A nanobody against the thioesterase YigI

The nanobody covers the N-terminal tail and first helix of YigI, a bacterial medium/long-chain acyl-CoA thioesterase, and reaches a neighbouring strand and a later helix. All structures and outcomes here are model predictions, not experimental results.

Target sequence: MQPMTKDELIATITQYFNEHIPFNKLVGIQVVEVNKDEVTLQCKMKPELIGNTLQKILHGGVTATMLDVAGGLVALIHTIDRITDADPKEIQRKLRKIGTIDMRVDYLRGGRGEVFTAKAEVIRHGQKIAVTRMHLVNDRNQDIAVGTATYIVG

Starting nanobody: EVQLLESGGGEVQPGGSLRLSCAASGFTFDGSPMSWYRQAPGKQREWVSYIITGGGRLYAESVKGRFTISRDNAKNTLYLQMSSLRAEDTAVYYCAKVTGVLAAILYGQVHLVWGQGTLVTVKP

Folding the sequences together gives this model.
Amino acid sequence: MQPMTKDELIATITQYFNEHIPFNKLVGIQVVEVNKDEVTLQCKMKPELIGNTLQKILHGGVTATMLDVAGGLVALIHTIDRITDADPKEIQRKLRKIGTIDMRVDYLRGGRGEVFTAKAEVIRHGQKIAVTRMHLVNDRNQDIAVGTATYIVG
Amino acid sequence: EVQLLESGGGEVQPGGSLRLSCAASGFTFDGSPMSWYRQAPGKQREWVSYIITGGGRLYAESVKGRFTISRDNAKNTLYLQMSSLRAEDTAVYYCAKVTGVLAAILYGQVHLVWGQGTLVTVKP
């Protein structure tokens, strides 16, 4: 068996986020697009995601989850893209270290819609810390929330 | 038994287009991530594109914007639409079923089941 390239690793991690993280499966998160600069996720509305039952809008925690998953994934992919050698042990060590330090979410509208799309990008990638910016929109392209998050990457 | 049969290869002029197909059987196709690889004469096999089970697509930098991976789960068929073809795209193209995603992460090695390949030749 040959070692994975960076691109193969990014693809494998993308599949992992999509199919092998139980909470992402519970929410129904689907990774739609990944590149070094941006991650796009989608989630279809379902009754289990409703927070305000009188208004039947997306739970604010689901909104935050969408932003955090997108931000975490883009930070991780950006970290992998910056690695200069293909040493699998070094890559795995960095993967084990990645984690959310903080996230701020500004809730702009009630989460109404059938499909919610989160996009995330890296604002700053230091040696140990990455900062990301995230947006959540509904299927009418209305802004539901924006966020900024900080991740351990080193 | 997993069976992958590529087709659609051939000769094309630079700037031309081809559509490769991969007929799949022997596994749950819509539950599996799939990929395309290629091997140019005298070179190592290289990754071209990946489609995850949810439909998300990834591309090698060398083909981004020119190639499109897709799948038809009803027909158990994987596709690679190639456009703006160049001489360096000349290779045998392989359809691959991706297996063992967690093991691949833990061990840093690709676990794939391969098809037989289809030759694409872009004339000089």
């Amino acid at each position: 068996m040959q070692p994975m390239t960076k691109d193969e690793l990014i693809a494998t991690i993308t599949q992992y986020f999509n199919e092998h993280i139980p909470f992402n499966k519970l929410v129904g998160i689907q990774v739609v697009e990944v590149n070094k600069d941006e991650v796009t996720l989608q989630c279809k509305m379902k009754p289990e995601l409703i927070g305000n039952t009188l208004q039947k809008i997306l739970h604010g925690g689901v909104t935050a989850t969408m932003l955090d998953v997108a931000g975490g994934l883009v930070a991780l992919i950006h970290t992998i893209d910056r690695i200069t050698d293909a040493d699998p042990k070094e890559i795995q060590r960095k993967l084990r270290k990645i984690g959310t330090i903080d996230m701020r979410v500004d809730y702009l509208r009630g989460g109404r819609g059938e499909v919610f799309t989160a996009k995330a990008e890296v604002i700053r990638h230091g040696q140990k810390i990455a900062v990301t910016r995230m947006h959540l929109v509904n299927d009418r392209n209305q802004d539901i929330a924006v966020g900024t998050a900080t991740y351990i990457v080193g | 038994e997993v069976q992958l049969l590529e087709s659609g290869g051939g000769e094309v002029q630079p700037g031309g287009s081809l559509r490769l197909s991969c007929a799949a059987s022997g596994f749950t196709f819509d539950g599996s991530p799939m990929s395309w690889y290629r091997q140019a004469p005298g070179k190592q096999r290289e990754w071209v594109s990946y489609i995850i089970t949810g439909g998300g697509r990834l591309y090698a930098e060398s083909v981004k914007g020119r190639f499109t991976i897709s799948r038809d789960n009803a027909k158990n068929t994987l596709y690679l639409q190639m456009s703006s073809l160049r001489a360096e795209d000349t290779a045998v193209y392989y359809c691959a079923k991706v297996t063992g995603v967690l093991a691949a992460i833990l061990y840093g090695q690709v676990h794939l089941v391969w098809g037989q390949g289809t030759l694409v030749t872009v004339k000089p």

Each round alters the parent, the best design so far. Numbering is sequential along each chain, not by an antibody scheme, and residues are the binder's unless assigned to the target.

Round 1. What does V101F do in CDR3? Prediction: It is very harmful, and the parent stays. Val101 rests against Gln15, Tyr16 and His20 on the target's first helix, whereas the variant cannot be placed reliably. The aromatic ring may be too large for this spot.

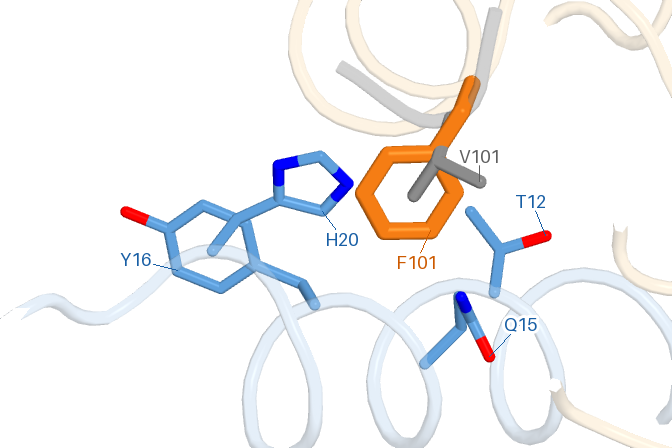
V101F is shown with target Thr12, Gln15, Tyr16 and His20, the old side chain in gray, the new in orange and the target's residues in blue. Dashes in these pictures mark polar contacts in a single prediction; the discussion ignores those that don't recur across predictions.

Round 2. How does G108L in CDR3 fare? Prediction: It outperforms the parent in silico and is kept. Leu108 retains glycine's backbone hydrogen bond to target Met4 and adds contacts with target Leu9, Pro88, Ile91 and Gln92. Covering this largely nonpolar patch probably outweighs Ala104 easing away from target Met4.

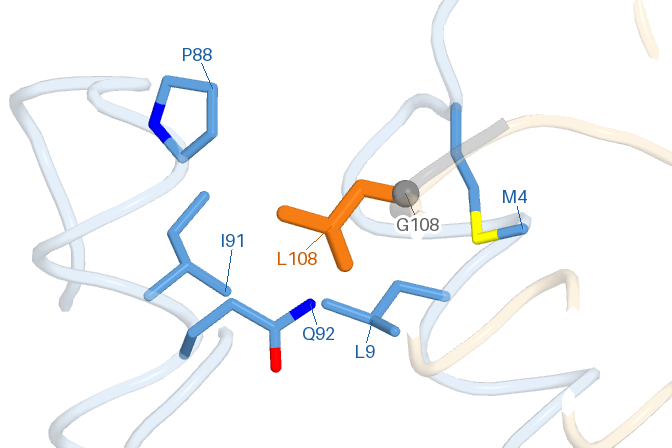
G108L is shown with target Met4, Leu9, Pro88, Ile91 and Gln92.

Round 3. What about A104Y, in the same loop? Prediction: It underperforms badly in silico and is dropped. Ala104 only grazes target Met4 and Thr12, and tyrosine leaves no trustworthy model of the complex. Light contact apparently need not mean room for a ring.

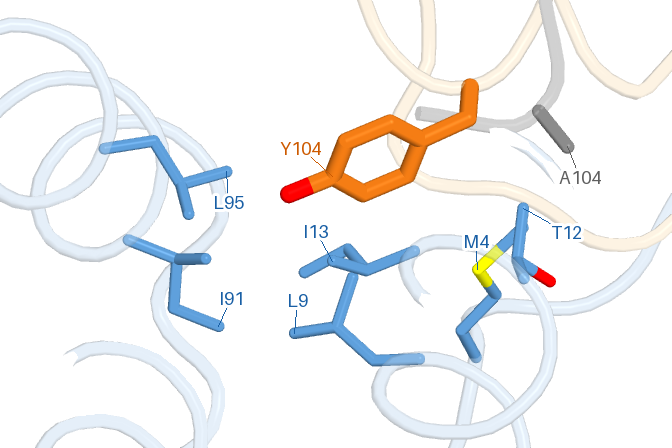
A104Y is shown with target Met4, Leu9, Thr12, Ile13, Ile91 and Leu95.

Round 4. What follows from G56L in CDR2? Prediction: The change is helpful and carries forward. Glycine hardly reaches the target's strand, while leucine lies along its Val31, Val32 and Glu33, the likely source of the gain. Other contacts shift both ways: Thr53, for example, loses a hydrogen bond to target Glu19 and gains one through its backbone to target Asn18.

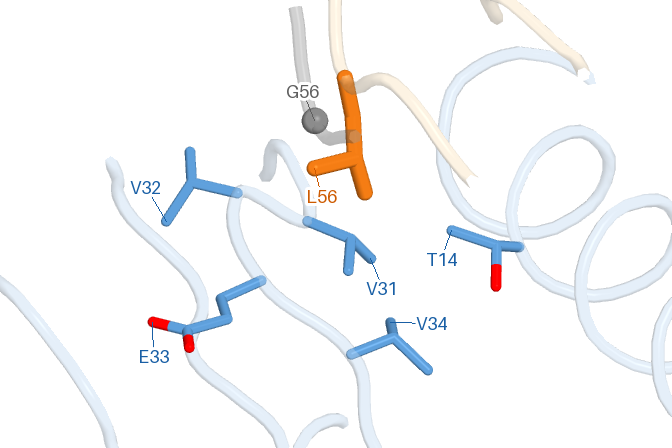
G56L is shown with target Val31, Val32 and Glu33.

Round 5. How does V110P in CDR3 compare? Prediction: It outperforms the parent in silico and replaces it. Valine skims target Gln2, Met4 and Glu8, whereas proline settles against that methionine and may also stiffen the loop. The gain comes even though Glu61 now lies near target Asp7, another negative charge.

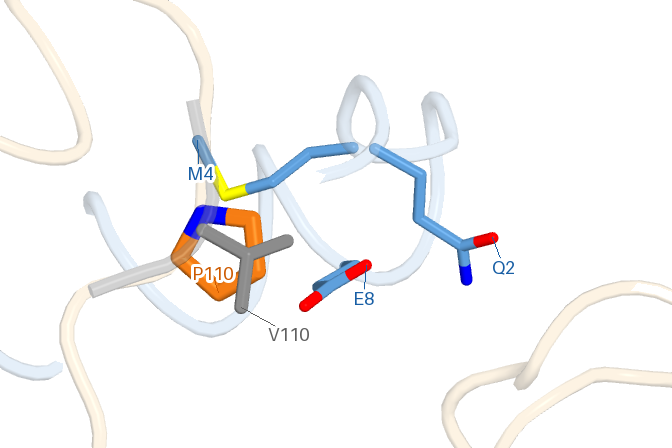
V110P is shown with target Gln2, Met4 and Glu8.

Round 6. What is the effect of Q109R in CDR3? Prediction: It is harmless but no advance, so the parent stays. Arginine still contacts target Met1 but lacks glutamine's hydrogen bond to that residue's backbone. A bond at the tip of the tail may be worth little.

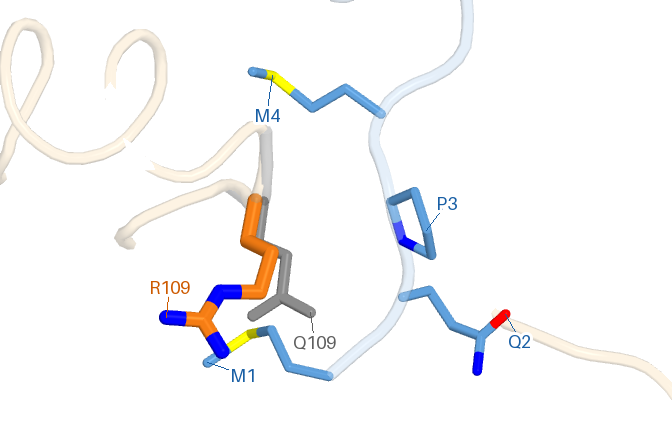
Q109R is shown with target Met1, Gln2, Pro3 and Met4.

Round 7. What happens with T53V in CDR2? Prediction: It ties with the parent in silico and is set aside. Valine keeps the backbone hydrogen bond to target Gln15 but loses the side-chain one, along with the backbone bond to target Asn18. It leans on target Gln15 and Glu19, and extra packing by neighbours may compensate.

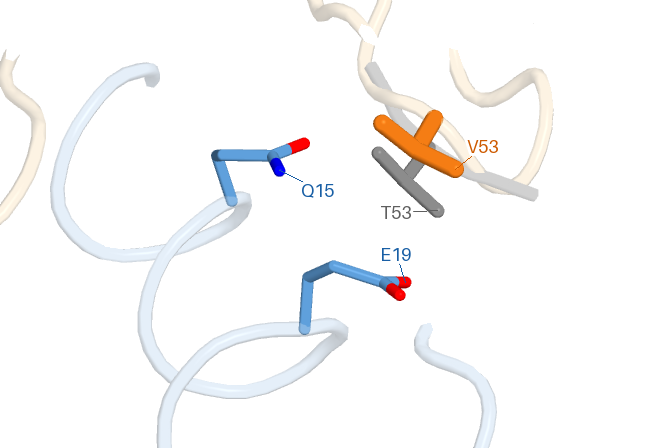
T53V is shown with target Gln15 and Glu19.

Round 8. Where does H111D in CDR3 lead? Prediction: The change is neutral and is not kept. Neither histidine nor aspartate makes a lasting contact with the target, which probably explains why the new charge is tolerated.

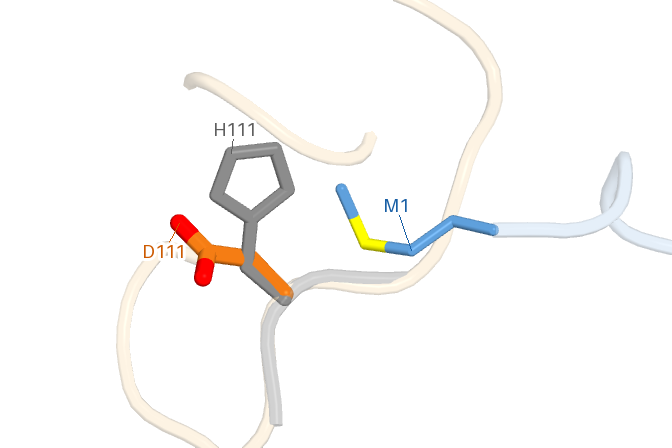
H111D is shown with target Met1.

Round 9. How does Y50V/V101H/A104V, spanning CDR2 and CDR3, fare? Prediction: The set is very harmful and is discarded. Val50 retains little of tyrosine's contact with target Ala11 and Gln15. His101 merely brushes target His20, giving up valine's seat on the helix, and Thr53 loses its hydrogen bonds to target Gln15. Val104 does gain contact with target Thr12. Poorer coverage of the helix is the likely cause, but no single change can be blamed.

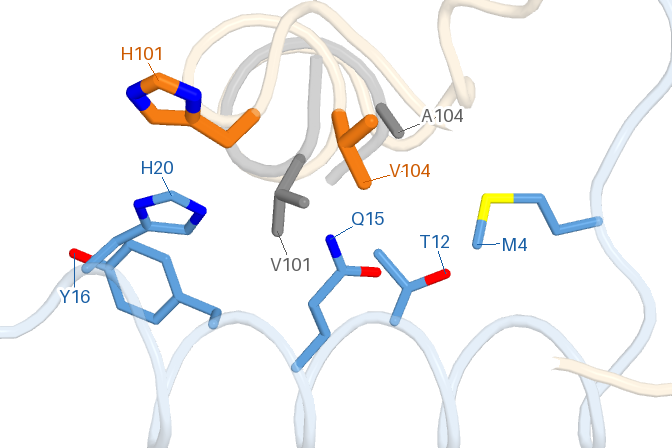
V101H/A104V is shown with target Met4, Thr12, Gln15, Tyr16 and His20.

Round 10. What does G54N/L58F/I105L do across those loops? Prediction: It is helpful and gives the new parent. Where glycine scarcely met the strand, Asn54 hydrogen-bonds to target Gln30 and the backbone of target Val31. Phe58 keeps leucine's contacts with target Ala11 and Thr14 and adds target Ile10 and Val34. Leu105, like isoleucine, sits on target Thr12, Ile13 and Tyr16. The added contacts may explain the gain, though the changes are not tested separately.

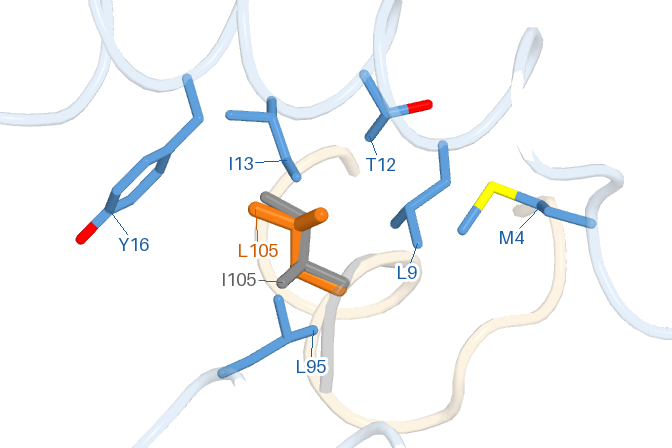
I105L is shown with target Thr12, Ile13 and Tyr16.

Round 11. What about F58Y in CDR2? Prediction: It underperforms in silico, so Phe58 stays. Tyrosine gains a hydrogen bond to target Thr14 but loses contact with target Val34. Its hydroxyl may suit this mostly nonpolar spot between helix and strand poorly.

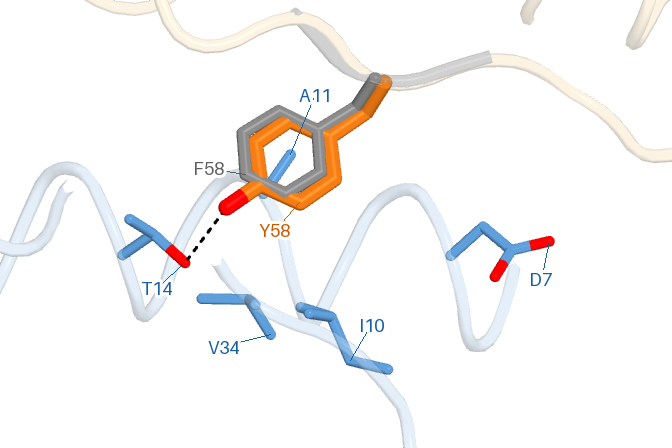
F58Y is shown with target Ile10, Ala11, Thr14 and Val34.

Round 12. How does L108M in CDR3 compare? Prediction: It is harmless, without displacing the parent. Methionine preserves leucine's contacts and adds target Leu9, while Leu105 slips off target Ile13. Either flexible nonpolar side chain seems able to fill this patch.

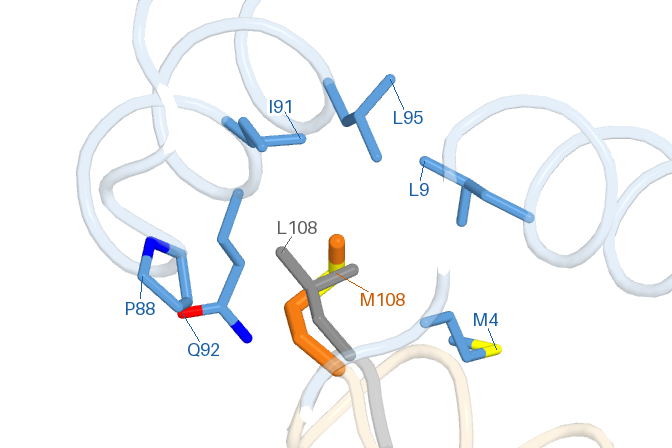
L108M is shown with target Met4, Leu9, Pro88, Ile91 and Gln92.

Round 13. What follows from L102I in CDR3? Prediction: The two designs are about level, and Leu102 remains. Both isomers lie against target Tyr16, and isoleucine's extra reach to target His20 brings no evident benefit.

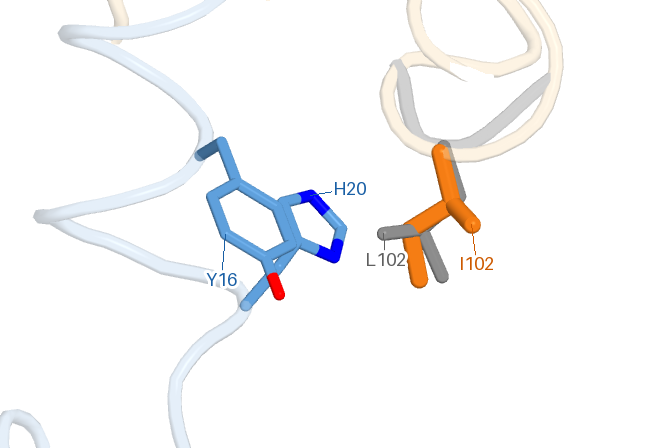
L102I is shown with target Tyr16 and His20.

Round 14. What is the effect of N54T/Y59K/L105Y in CDR2 and CDR3? Prediction: It underperforms severely in silico and is dropped. Thr54 trades asparagine's hydrogen bonds with the strand for one to target Asn18. Tyr105 keeps target Ile13 and Tyr16 but loses target Thr12, and Ile52 leaves target Thr14. Position 59 only grazes target Asp7 either way. Lost bonds or crowding by the new ring could be responsible, but their effects cannot be separated.

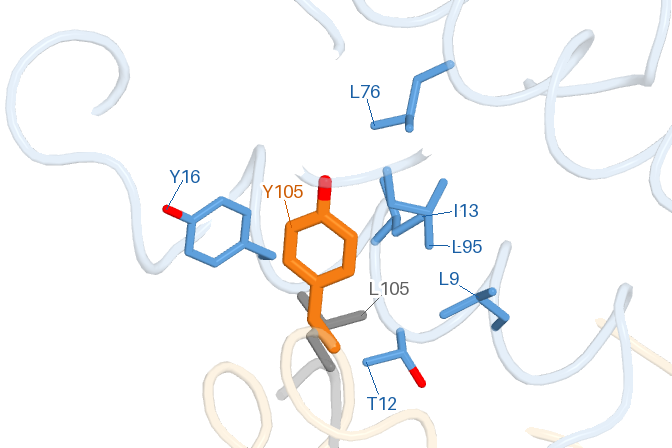
L105Y is shown with target Thr12, Ile13 and Tyr16.

Round 15. What happens with V101S/L108I/Q109Y in CDR3? Prediction: The combination is harmful, and the parent stands. The small, polar Ser101 gives up valine's packing on target Gln15, Tyr16 and His20. Ile108 keeps the backbone bond but loses target Gln92, while Tyr109 extends from target Met1 onto target Gln2 and Pro3. Gains on the tail seem not to repay losses on the helices, though each change's share is unknown.

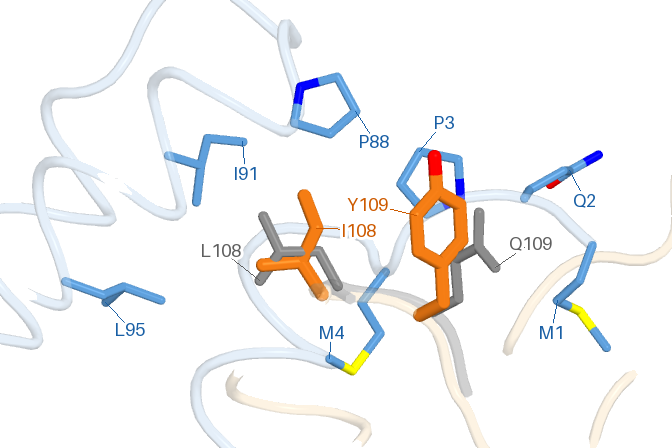
L108I/Q109Y is shown with target Met1, Gln2, Pro3, Met4, Pro88 and Ile91.

Round 16. Where does V101I in CDR3 lead? Prediction: It matches the parent in silico and is not adopted. Isoleucine holds valine's contacts with target Gln15, Tyr16 and His20 and adds target Thr12. The site appears to accept a slightly larger side chain of the same branched, nonpolar kind.

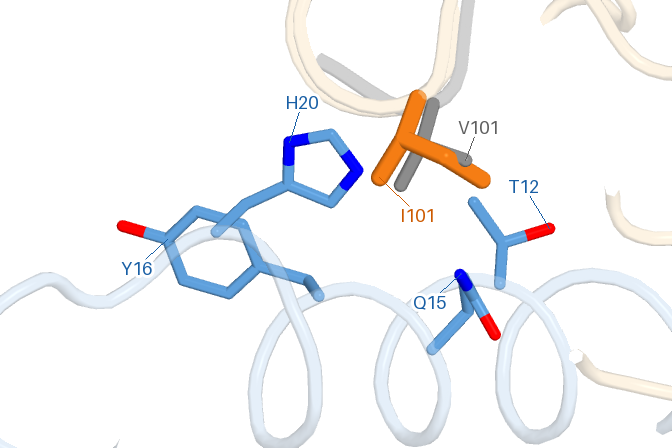
V101I is shown with target Thr12, Gln15, Tyr16 and His20.

The best design comes from round 10. It carries G54N/G56L/L58F/I105L/G108L/V110P, far outperforms the starting nanobody in silico, and has a confidently predicted interface.

Final nanobody: EVQLLESGGGEVQPGGSLRLSCAASGFTFDGSPMSWYRQAPGKQREWVSYIITNGLRFYAESVKGRFTISRDNAKNTLYLQMSSLRAEDTAVYYCAKVTGVLAALLYLQPHLVWGQGTLVTVKP

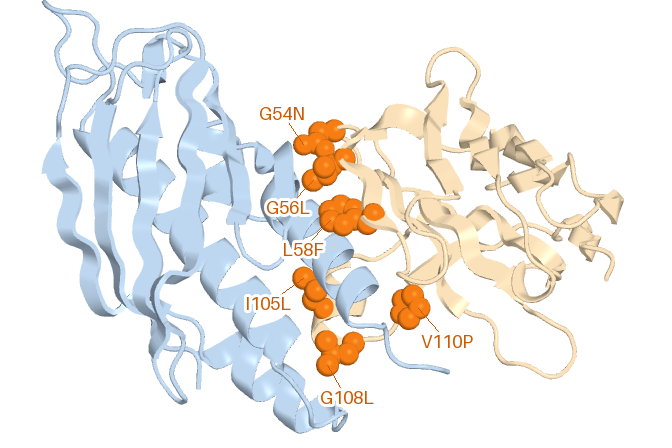
The whole final complex is shown with the target in pale blue, the binder in pale orange and the side chains that differ from the start as orange spheres.

What does this target want from a binder? Along its first helix, the predictions favor aliphatic CDR3 side chains: valine or isoleucine at 101, and leucine or isoleucine at 102 and 105. Tyr37, Trp47, Tyr50, Ile52 and Thr53 also line that helix. Toward the tail and later helix, they favor Pro110 and leucine or methionine at 108, whose backbone bonds to target Met4. At the strand they favor Leu56, with hydrogen-bonding Asn54 and nonpolar Phe58 arriving as part of a helpful set. Positions 53, 109 and 111 tolerate the single changes tried.

The predictions argue against large rings at 101 or 104, a hydroxyl on the ring at 58, and combinations that loosen contact with the first helix.